The target is a peptidase inhibitor from Streptomyces.

Target sequence: MARHRLTLAALGAALAVGSALSTGSGTAAAAPAGVQAAWDGCDVGDICVYTGANGTGSVCAWDGDDPDWTSGNIRCSWAESKNVVSIWNRGTGGAGTLRHVKFYKKANYQDYYGCAAQGFKGNTGPDAGSSLRSHKWVTSC

Starting antibody Fv, numbered sequentially along each chain: VH: QVQLVQSGAEVKKPGASVKVSCKASGYTFTRYVMHWVRQAPGQGLEWMGEISAENGGTNYNEKFKSRVTMTRDTSTSTVYMELSSLRSEDTAVYYCARIGPHGPTLLWGQGTTVTVSS VL: DIQMTQSPSSLSASVGDRVTITCRASQGIDDYLAWYQQKPGKAPKLLIYSAKRLQTGVPSRFSGSGSGTDFTFTISSLQPEDIATYYCQQLLSLPWTFGQGTKLEIK

Predicted starting complex, target first:
Amino acid sequence: MARHRLTLAALGAALAVGSALSTGSGTAAAAPAGVQAAWDGCDVGDICVYTGANGTGSVCAWDGDDPDWTSGNIRCSWAESKNVVSIWNRGTGGAGTLRHVKFYKKANYQDYYGCAAQGFKGNTGPDAGSSLRSHKWVTSC
Amino acid sequence: QVQLVQSGAEVKKPGASVKVSCKASGYTFTRYVMHWVRQAPGQGLEWMGEISAENGGTNYNEKFKSRVTMTRDTSTSTVYMELSSLRSEDTAVYYCARIGPHGPTLLWGQGTTVTVSS
Amino acid sequence: DIQMTQSPSSLSASVGDRVTITCRASQGIDDYLAWYQQKPGKAPKLLIYSAKRLQTGVPSRFSGSGSGTDFTFTISSLQPEDIATYYCQQLLSLPWTFGQGTKLEIK
Repeated sequence: MARHRLTLAALGAALAVGSALSTGSGTAAAAPAGVQAAWDGCDVGDICVYTGANGTGSVCAWDGDDPDWTSGNIRCSWAESKNVVSIWNRGTGGAGTLRHVKFYKKANYQDYYGCAAQGFKGNTGPDAGSSLRSHKWVTSC
Repeated sequence: QVQLVQSGAEVKKPGASVKVSCKASGYTFTRYVMHWVRQAPGQGLEWMGEISAENGGTNYNEKFKSRVTMTRDTSTSTVYMELSSLRSEDTAVYYCARIGPHGPTLLWGQGTTVTVSS
Repeated sequence: DIQMTQSPSSLSASVGDRVTITCRASQGIDDYLAWYQQKPGKAPKLLIYSAKRLQTGVPSRFSGSGSGTDFTFTISSLQPEDIATYYCQQLLSLPWTFGQGTKLEIK
């Protein structure tokens, strides 16, 4: 657990991910290079959230806590307009350390939503995702 | 400025104990885990264990588990590593290290040289 | 415990050369792999994490690749200031383990 990382995913990673090589003329069967792979943009040690199922869509990623996804040094550019649909917790700490993540629907850790245990990689559930605003690393769910 | 400042060099006899301190500044101490890594002269890096600054919980490398104790003092933002029953092969530089807030940056203390000689 | 084996143990190269160091894990670690640089008398410095992600402030001549058990660290054009020992580290499971190191010298 031990790793918390601040990522400027809203500024760089999410915007750069959609770089598909367009083969405008003359292309036949070749698949476009640069198609975004599922779960892209989530580094070891991060907590990552996606707008699409199974790690698709836009991503925001952090290695630390964020009391407000819409402000501060890290801004999740889509947090005000899109739901979180999938999550990957890549925390690396051992038992008893800050390795799980709690999510909240409001800034400053208000309106608890749920907890992603270390290693969780999956969808937020059957309710088409949720609008989230803050998260905090914790020792237990 | 984020810093990890360790205590000074130590010379010990075999069988003694050493306690190395690592004082953190420039960040929220309780929100991070501190690691200890050692390096014998001319040798590689060896992970000794970790301590959560929040609750004092530890995970030790089995190699050291019977001889190492890590503690922290939240009032001084300081982590301690104590190694007992010292042997000549414990001669090494001992580093504290923290995972950085801007990614998996491992911030390192300056190192503490411990020399064990008869 | 997961063993990390680096190759070579030491390496001499000229300024401008492409340098490659490899690291092998005794079992799969996905991309839970970091590379460090240590200059004489200094603490290690993180260069690459997640096997291939360049740490902020690290020159673009450094790169990493691989997944699973086999990993490669590359300096595309060796510079005089790159004299150091380089280490890989797995971060998948405790205890965290390091490769034995590769000492890089300039001819």

Every structure and outcome here reflects a computed view of the interface, not a laboratory measurement.

Does VL Y32D increase predicted binding, decrease it or leave it unchanged? It decreases it sharply. In the starting design, this CDR-L1 tyrosine rests against target V44, R90 and T92. With aspartate, the antibody has no reliable placement on the target. An acid might seem a good partner for target R90, but it probably cannot replace a broad ring spanning three residues. The starting design remains the current lead.

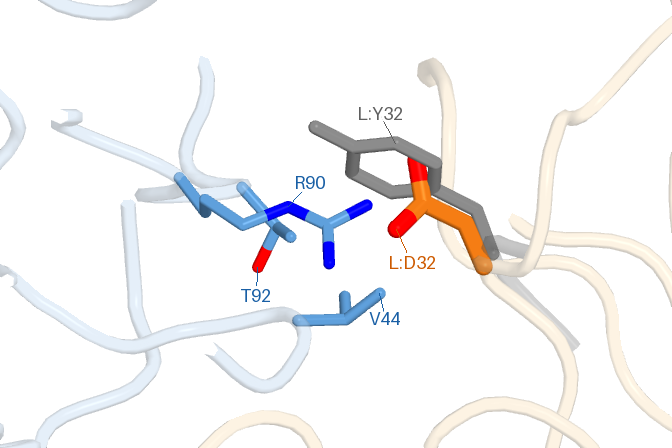
VL Y32D is overlaid on the earlier pose, with the old side chain gray, the new one orange and target V44, R90 and T92 blue. These views use one predicted model apiece and draw its polar contacts as dashes; the text counts only contacts that most of the models share.

How would VH G103N change engagement with the target? Predicted engagement stays about the same. The CDR-H3 glycine has no stable contact, and asparagine only grazes target D63. The pose shifts and VL W96 settles against target T92, but the substitution is not kept.

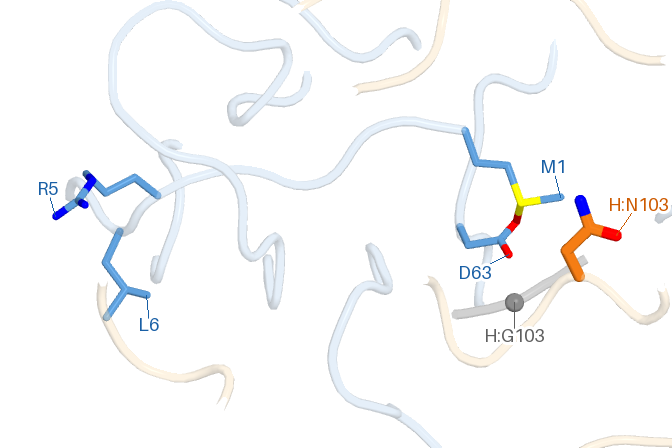
VH G103N is shown with target M1, R5, L6 and D63.

Does VH G57A leave the antibody binding better or worse than the current lead? Better, by prediction. Glycine at this CDR-H2 position makes no lasting contact, whereas alanine lies against target G96 in a shifted pose. A target glycine leaves its backbone accessible, so the added methyl group plausibly fits closely against it. This design becomes the current lead.

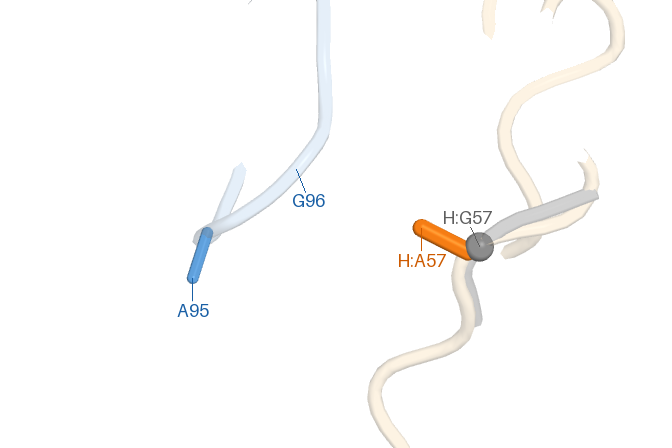
VH G57A is shown with target A95 and G96.

Is predicted binding increased, decreased or unchanged by VH L106E? Essentially unchanged. Neither leucine nor glutamate holds a target contact from this CDR-H3 position, which may be why the charge is tolerated. VL Y49 picks up a contact with target R3, but the current lead stays.

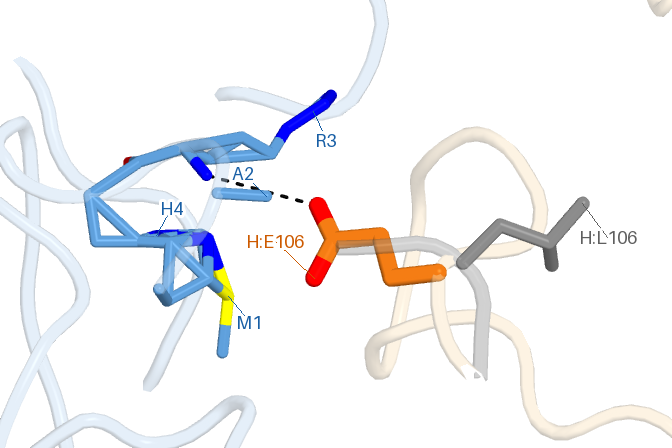
VH L106E is shown with target M1, A2, R3 and H4, with the old binder overlaid on the new pose.

How would VH R31Y together with VH G103S change engagement? They greatly weaken predicted engagement. VH R31, in CDR-H1, forms a salt bridge with target D65, leans on target L98 and hydrogen-bonds to the backbone of target W137. VH G103 merely brushes target D63. The variant has no dependable pose. Losing the arginine is the likelier cause, though this pair alone cannot establish that.

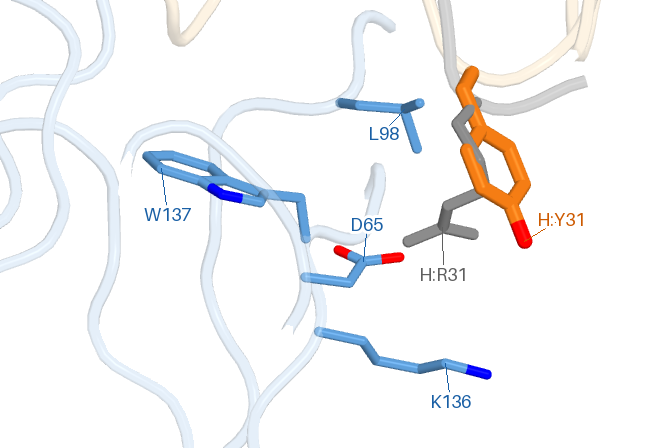
VH R31Y is shown with target D65, L98, K136 and W137.

Is binding better or worse with VH R31N and VH G103S? It is predicted to be worse. Asparagine only skims target D65 and L98, losing the arginine's salt bridge and backbone hydrogen bond, while serine lightly touches target G45, D63 and T92. A short, neutral amide probably lacks the reach and charge this site favors, although it costs less than tyrosine does alongside the same serine.

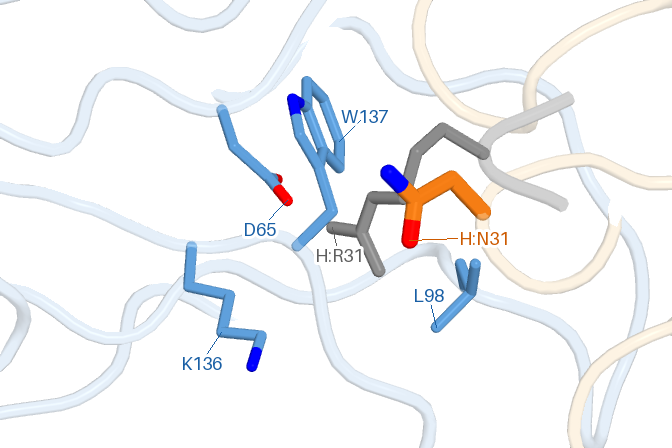
VH R31N is shown with target D65, L98, K136 and W137.

Do VL D31M and VL R53Y raise predicted binding, lower it or leave it unchanged? They lower it greatly. In the current lead, VL D31 in CDR-L1 forms a salt bridge with target R90. VL R53 in CDR-L2 packs and pairs with target D43, though it also lies near the like charge of target R5. The variant cannot be placed with confidence. Neutral side chains cannot preserve either bridge, a likely explanation, but the two effects are not separated.

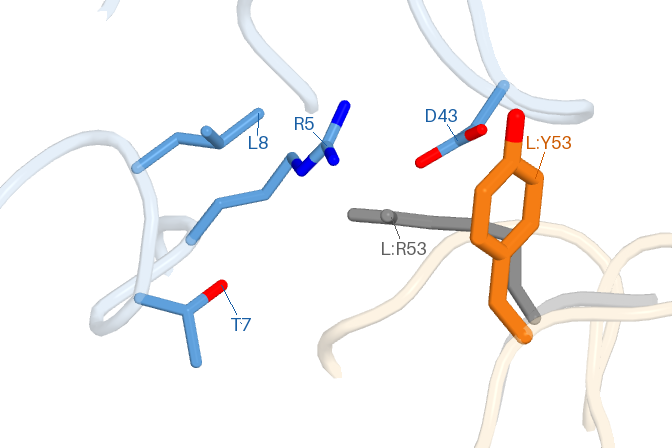
VL R53Y is overlaid on the earlier pose with target R5, T7, L8 and D43.

How would VH R31Y alone change engagement? It severely weakens modelled engagement. Tyrosine keeps only a faint touch on target L98, with no bridge to target D65 or hydrogen bond to target W137. This substitution is therefore enough for a large loss, suggesting that aromatic bulk cannot stand in for arginine's charged, hydrogen-bonding tip.

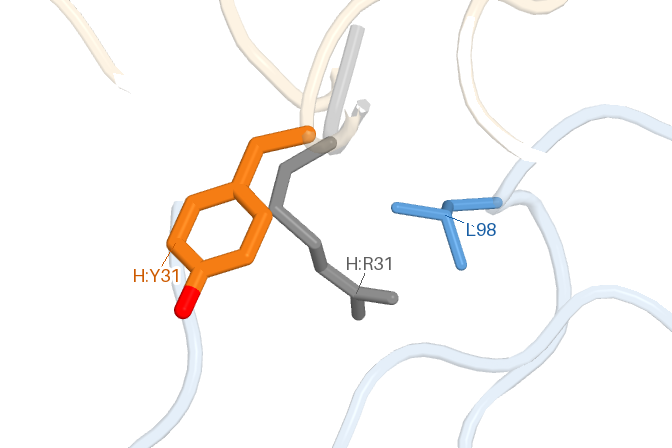
VH R31Y is shown with target L98, with the old binder overlaid on the new pose.

With VL D31Y and VL W96L, does the antibody bind the target better or worse than the current lead? Far worse, by prediction. The aspartate pairs with target R90, while the CDR-L3 tryptophan just reaches target T92. After both change, no convincing pose emerges. The lost charge is a reasonable suspect, but the large tryptophan could also support neighboring loops.

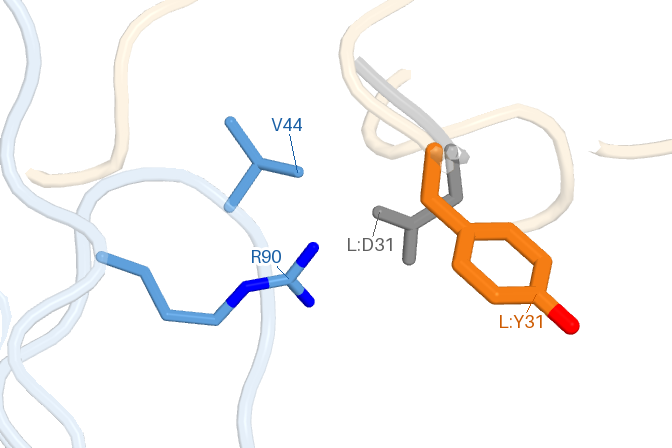
VL D31Y is overlaid on the earlier pose with target V44 and R90.

With VH P104F and VL Y32Q, is predicted binding increased, decreased or unchanged? Greatly decreased. The CDR-H3 proline only grazes target D63, whereas the tyrosine covers target V44, R90 and T92. The variant's placement is uncertain. Glutamine lacks the ring's flat surface, and replacing proline may alter the loop's shape, so either could contribute.

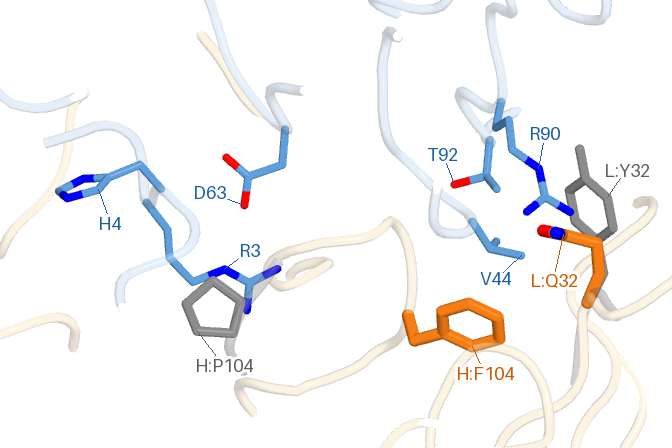
VL Y32Q and VH P104F are overlaid on the earlier pose with target residues including V44, D63, R90 and T92.

What would VH Y27L do to engagement? It leaves predicted engagement about level. Neither side chain at this CDR-H1 position keeps hold of the target. The pose shifts, bringing VH P101 against target G64 and W137, and VH H102 against target G45. Extra contacts do not always improve a design, and this one is not carried forward.

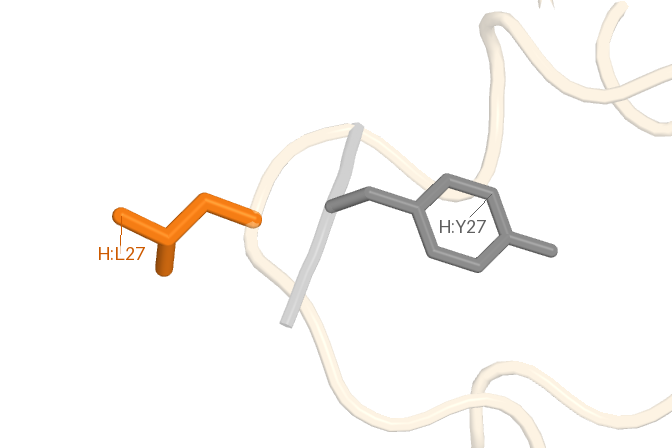
VH Y27L is shown with the old binder overlaid on the new pose and no target residue near enough to draw.

Is binding better or worse after VL R53K? Neither, as predicted binding looks about equal. Lysine keeps the salt bridge with target D43 in a shifted pose. It loses arginine's packing there but also its closeness to the positive target R5, and these effects may offset each other. The current lead keeps arginine.

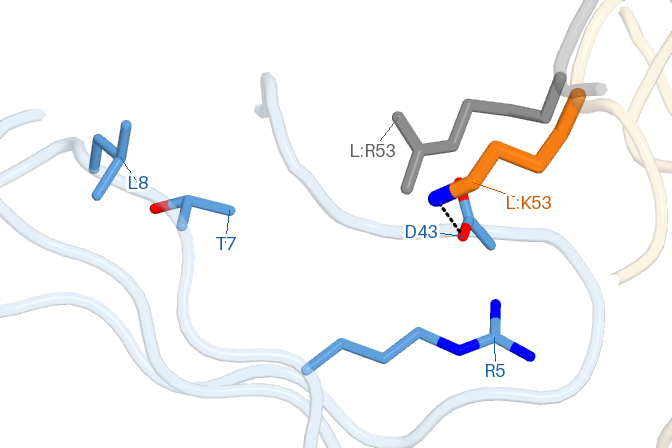
VL R53K is shown with target R5, T7, L8 and D43.

Do VL D31Q and VL S50T increase, decrease or preserve predicted binding? They decrease it steeply. The aspartate bridges to target R90, and the CDR-L2 serine hydrogen-bonds to the backbone of target V44. The variant finds no trustworthy pose. Glutamine removes the charge, while threonine's extra methyl group might crowd the hydrogen bond, and neither can be singled out.

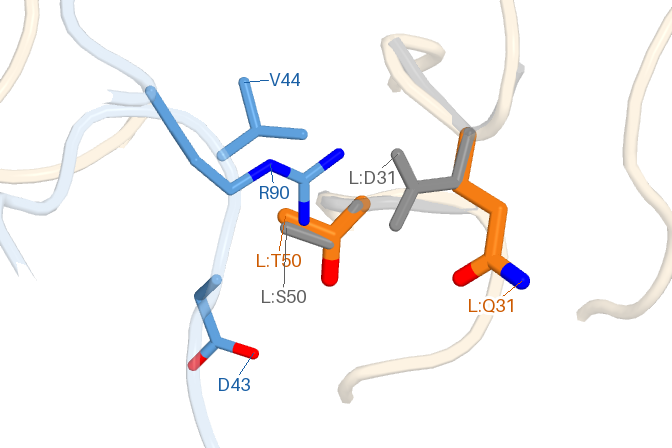
VL S50T and VL D31Q are overlaid on the earlier pose with target D43, V44 and R90.

How would VL Y49H change engagement? It strengthens predicted engagement. Both tyrosine and histidine at this framework position sit against target D43, so the contacts do not explain the gain. A smaller, polar ring may simply suit that acidic neighbor. This design, which also carries VH G57A, becomes the current lead.

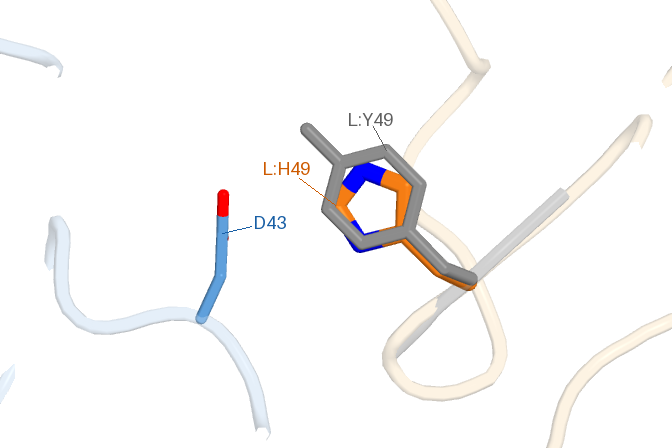
VL Y49H is shown with target D43.

Do VH A53P and VL R53K leave the antibody binding better or worse than the current lead? Better, in the prediction. Neither alanine nor proline at this CDR-H2 position makes a stable target contact, and lysine retains arginine's bridge to target D43. Elsewhere, VH H102 gains a hydrogen bond to the backbone of target D63. Proline may steady its loop, but it is not tested alone, and the lysine's neutral result comes from an earlier lead. Credit goes to the pair, and both substitutions join the current lead.

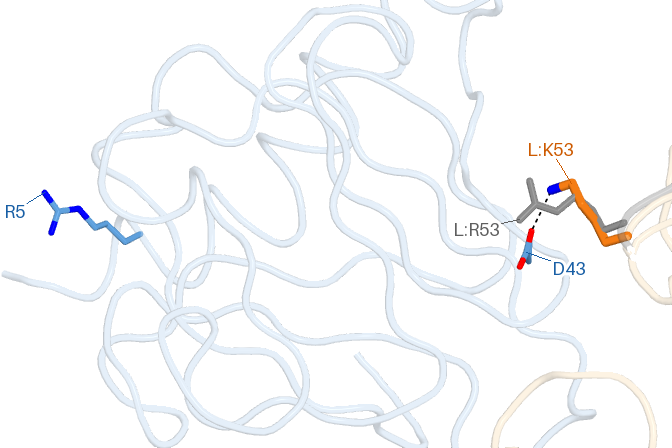
VL R53K is shown with target R5 and D43.

Is predicted binding increased, decreased or unchanged by VH N55Q with VL Y32L? Decreased by a wide margin. The CDR-H2 asparagine hydrogen-bonds to the backbone of target G96, and the tyrosine lies across target V44, R90 and T92. No reliable pose remains after the change. Glutamine may be too long for that bond, and leucine may be a poor replacement for a flat ring.

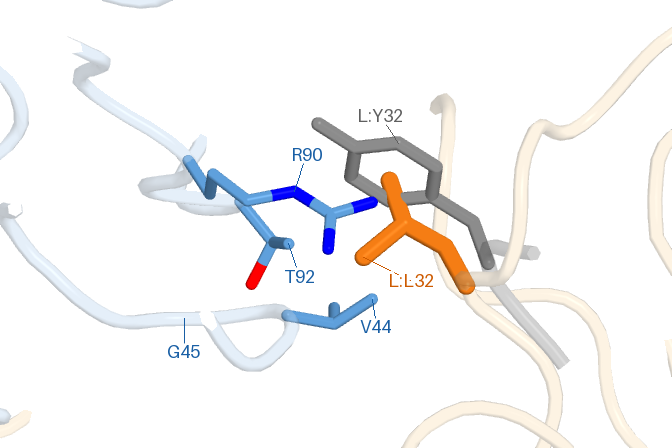
VL Y32L is overlaid on the earlier pose with target V44, G45, R90 and T92.

How would VH S52Y with VH G103S change engagement? They greatly weaken predicted engagement. In CDR-H2, serine contacts only target T97, while tyrosine also reaches target L98 and T139. In CDR-H3, the new serine loses glycine's light touches on target V44, G45 and T92. The pose shifts, and VH H102 loses its hydrogen bonds to the backbone at target D63 and T92, along with its packing on target G91. Added bulk at either site may displace CDR-H3, costing more than the tyrosine gains. The current lead stays.

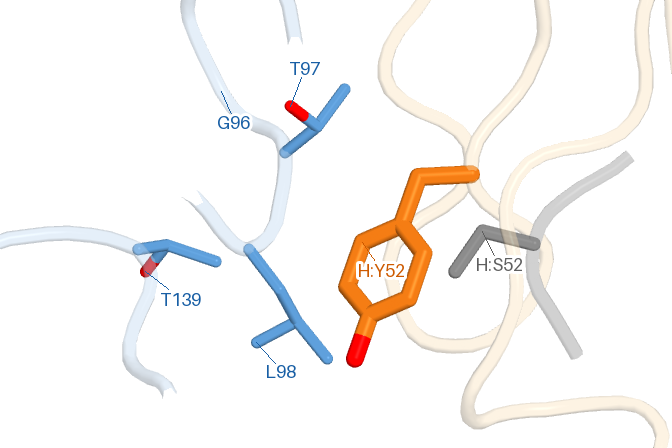
VH S52Y is shown with target G96, T97, L98 and T139.

The best design overall carries VH A53P, VH G57A, VL Y49H and VL R53K. It has a confidently modelled interface and is predicted to bind far better than the starting design.

Final sequence: VH: QVQLVQSGAEVKKPGASVKVSCKASGYTFTRYVMHWVRQAPGQGLEWMGEISPENGATNYNEKFKSRVTMTRDTSTSTVYMELSSLRSEDTAVYYCARIGPHGPTLLWGQGTTVTVSS VL: DIQMTQSPSSLSASVGDRVTITCRASQGIDDYLAWYQQKPGKAPKLLIHSAKKLQTGVPSRFSGSGSGTDFTFTISSLQPEDIATYYCQQLLSLPWTFGQGTKLEIK

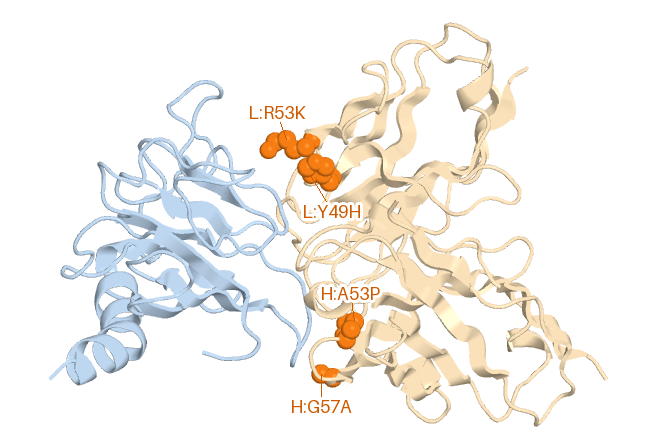
The final complex is shown with the target pale blue, the binder pale orange and the side chains that differ from the start as orange spheres.

At this site, made mostly of loops, the predictions favor matched charges and a well-placed aromatic ring. The clearest preferences are arginine at VH 31, facing target D65, and tyrosine at VL 32, covering target V44, R90 and T92. Aspartate at VL 31 appears important opposite target R90, although it is only ever replaced alongside another substitution. Beside target D43, the predictions favor histidine over tyrosine at VL 49 and accept lysine or arginine at VL 53.

They also favor a close fit to the target's backbone. Alanine at VH 57 suits target G96, while the polar side chains of VH E50, N59 and N55 hydrogen-bond along target G94 to G96. Proline at VH 53 is favored together with lysine at VL 53. VH H102, though never substituted, looks central, with hydrogen bonds to target G45, D63, T92 and L98. The predictions argue against neutralizing the salt bridges, removing the VL Y32 ring, or enlarging VH S52 and VH G103 together.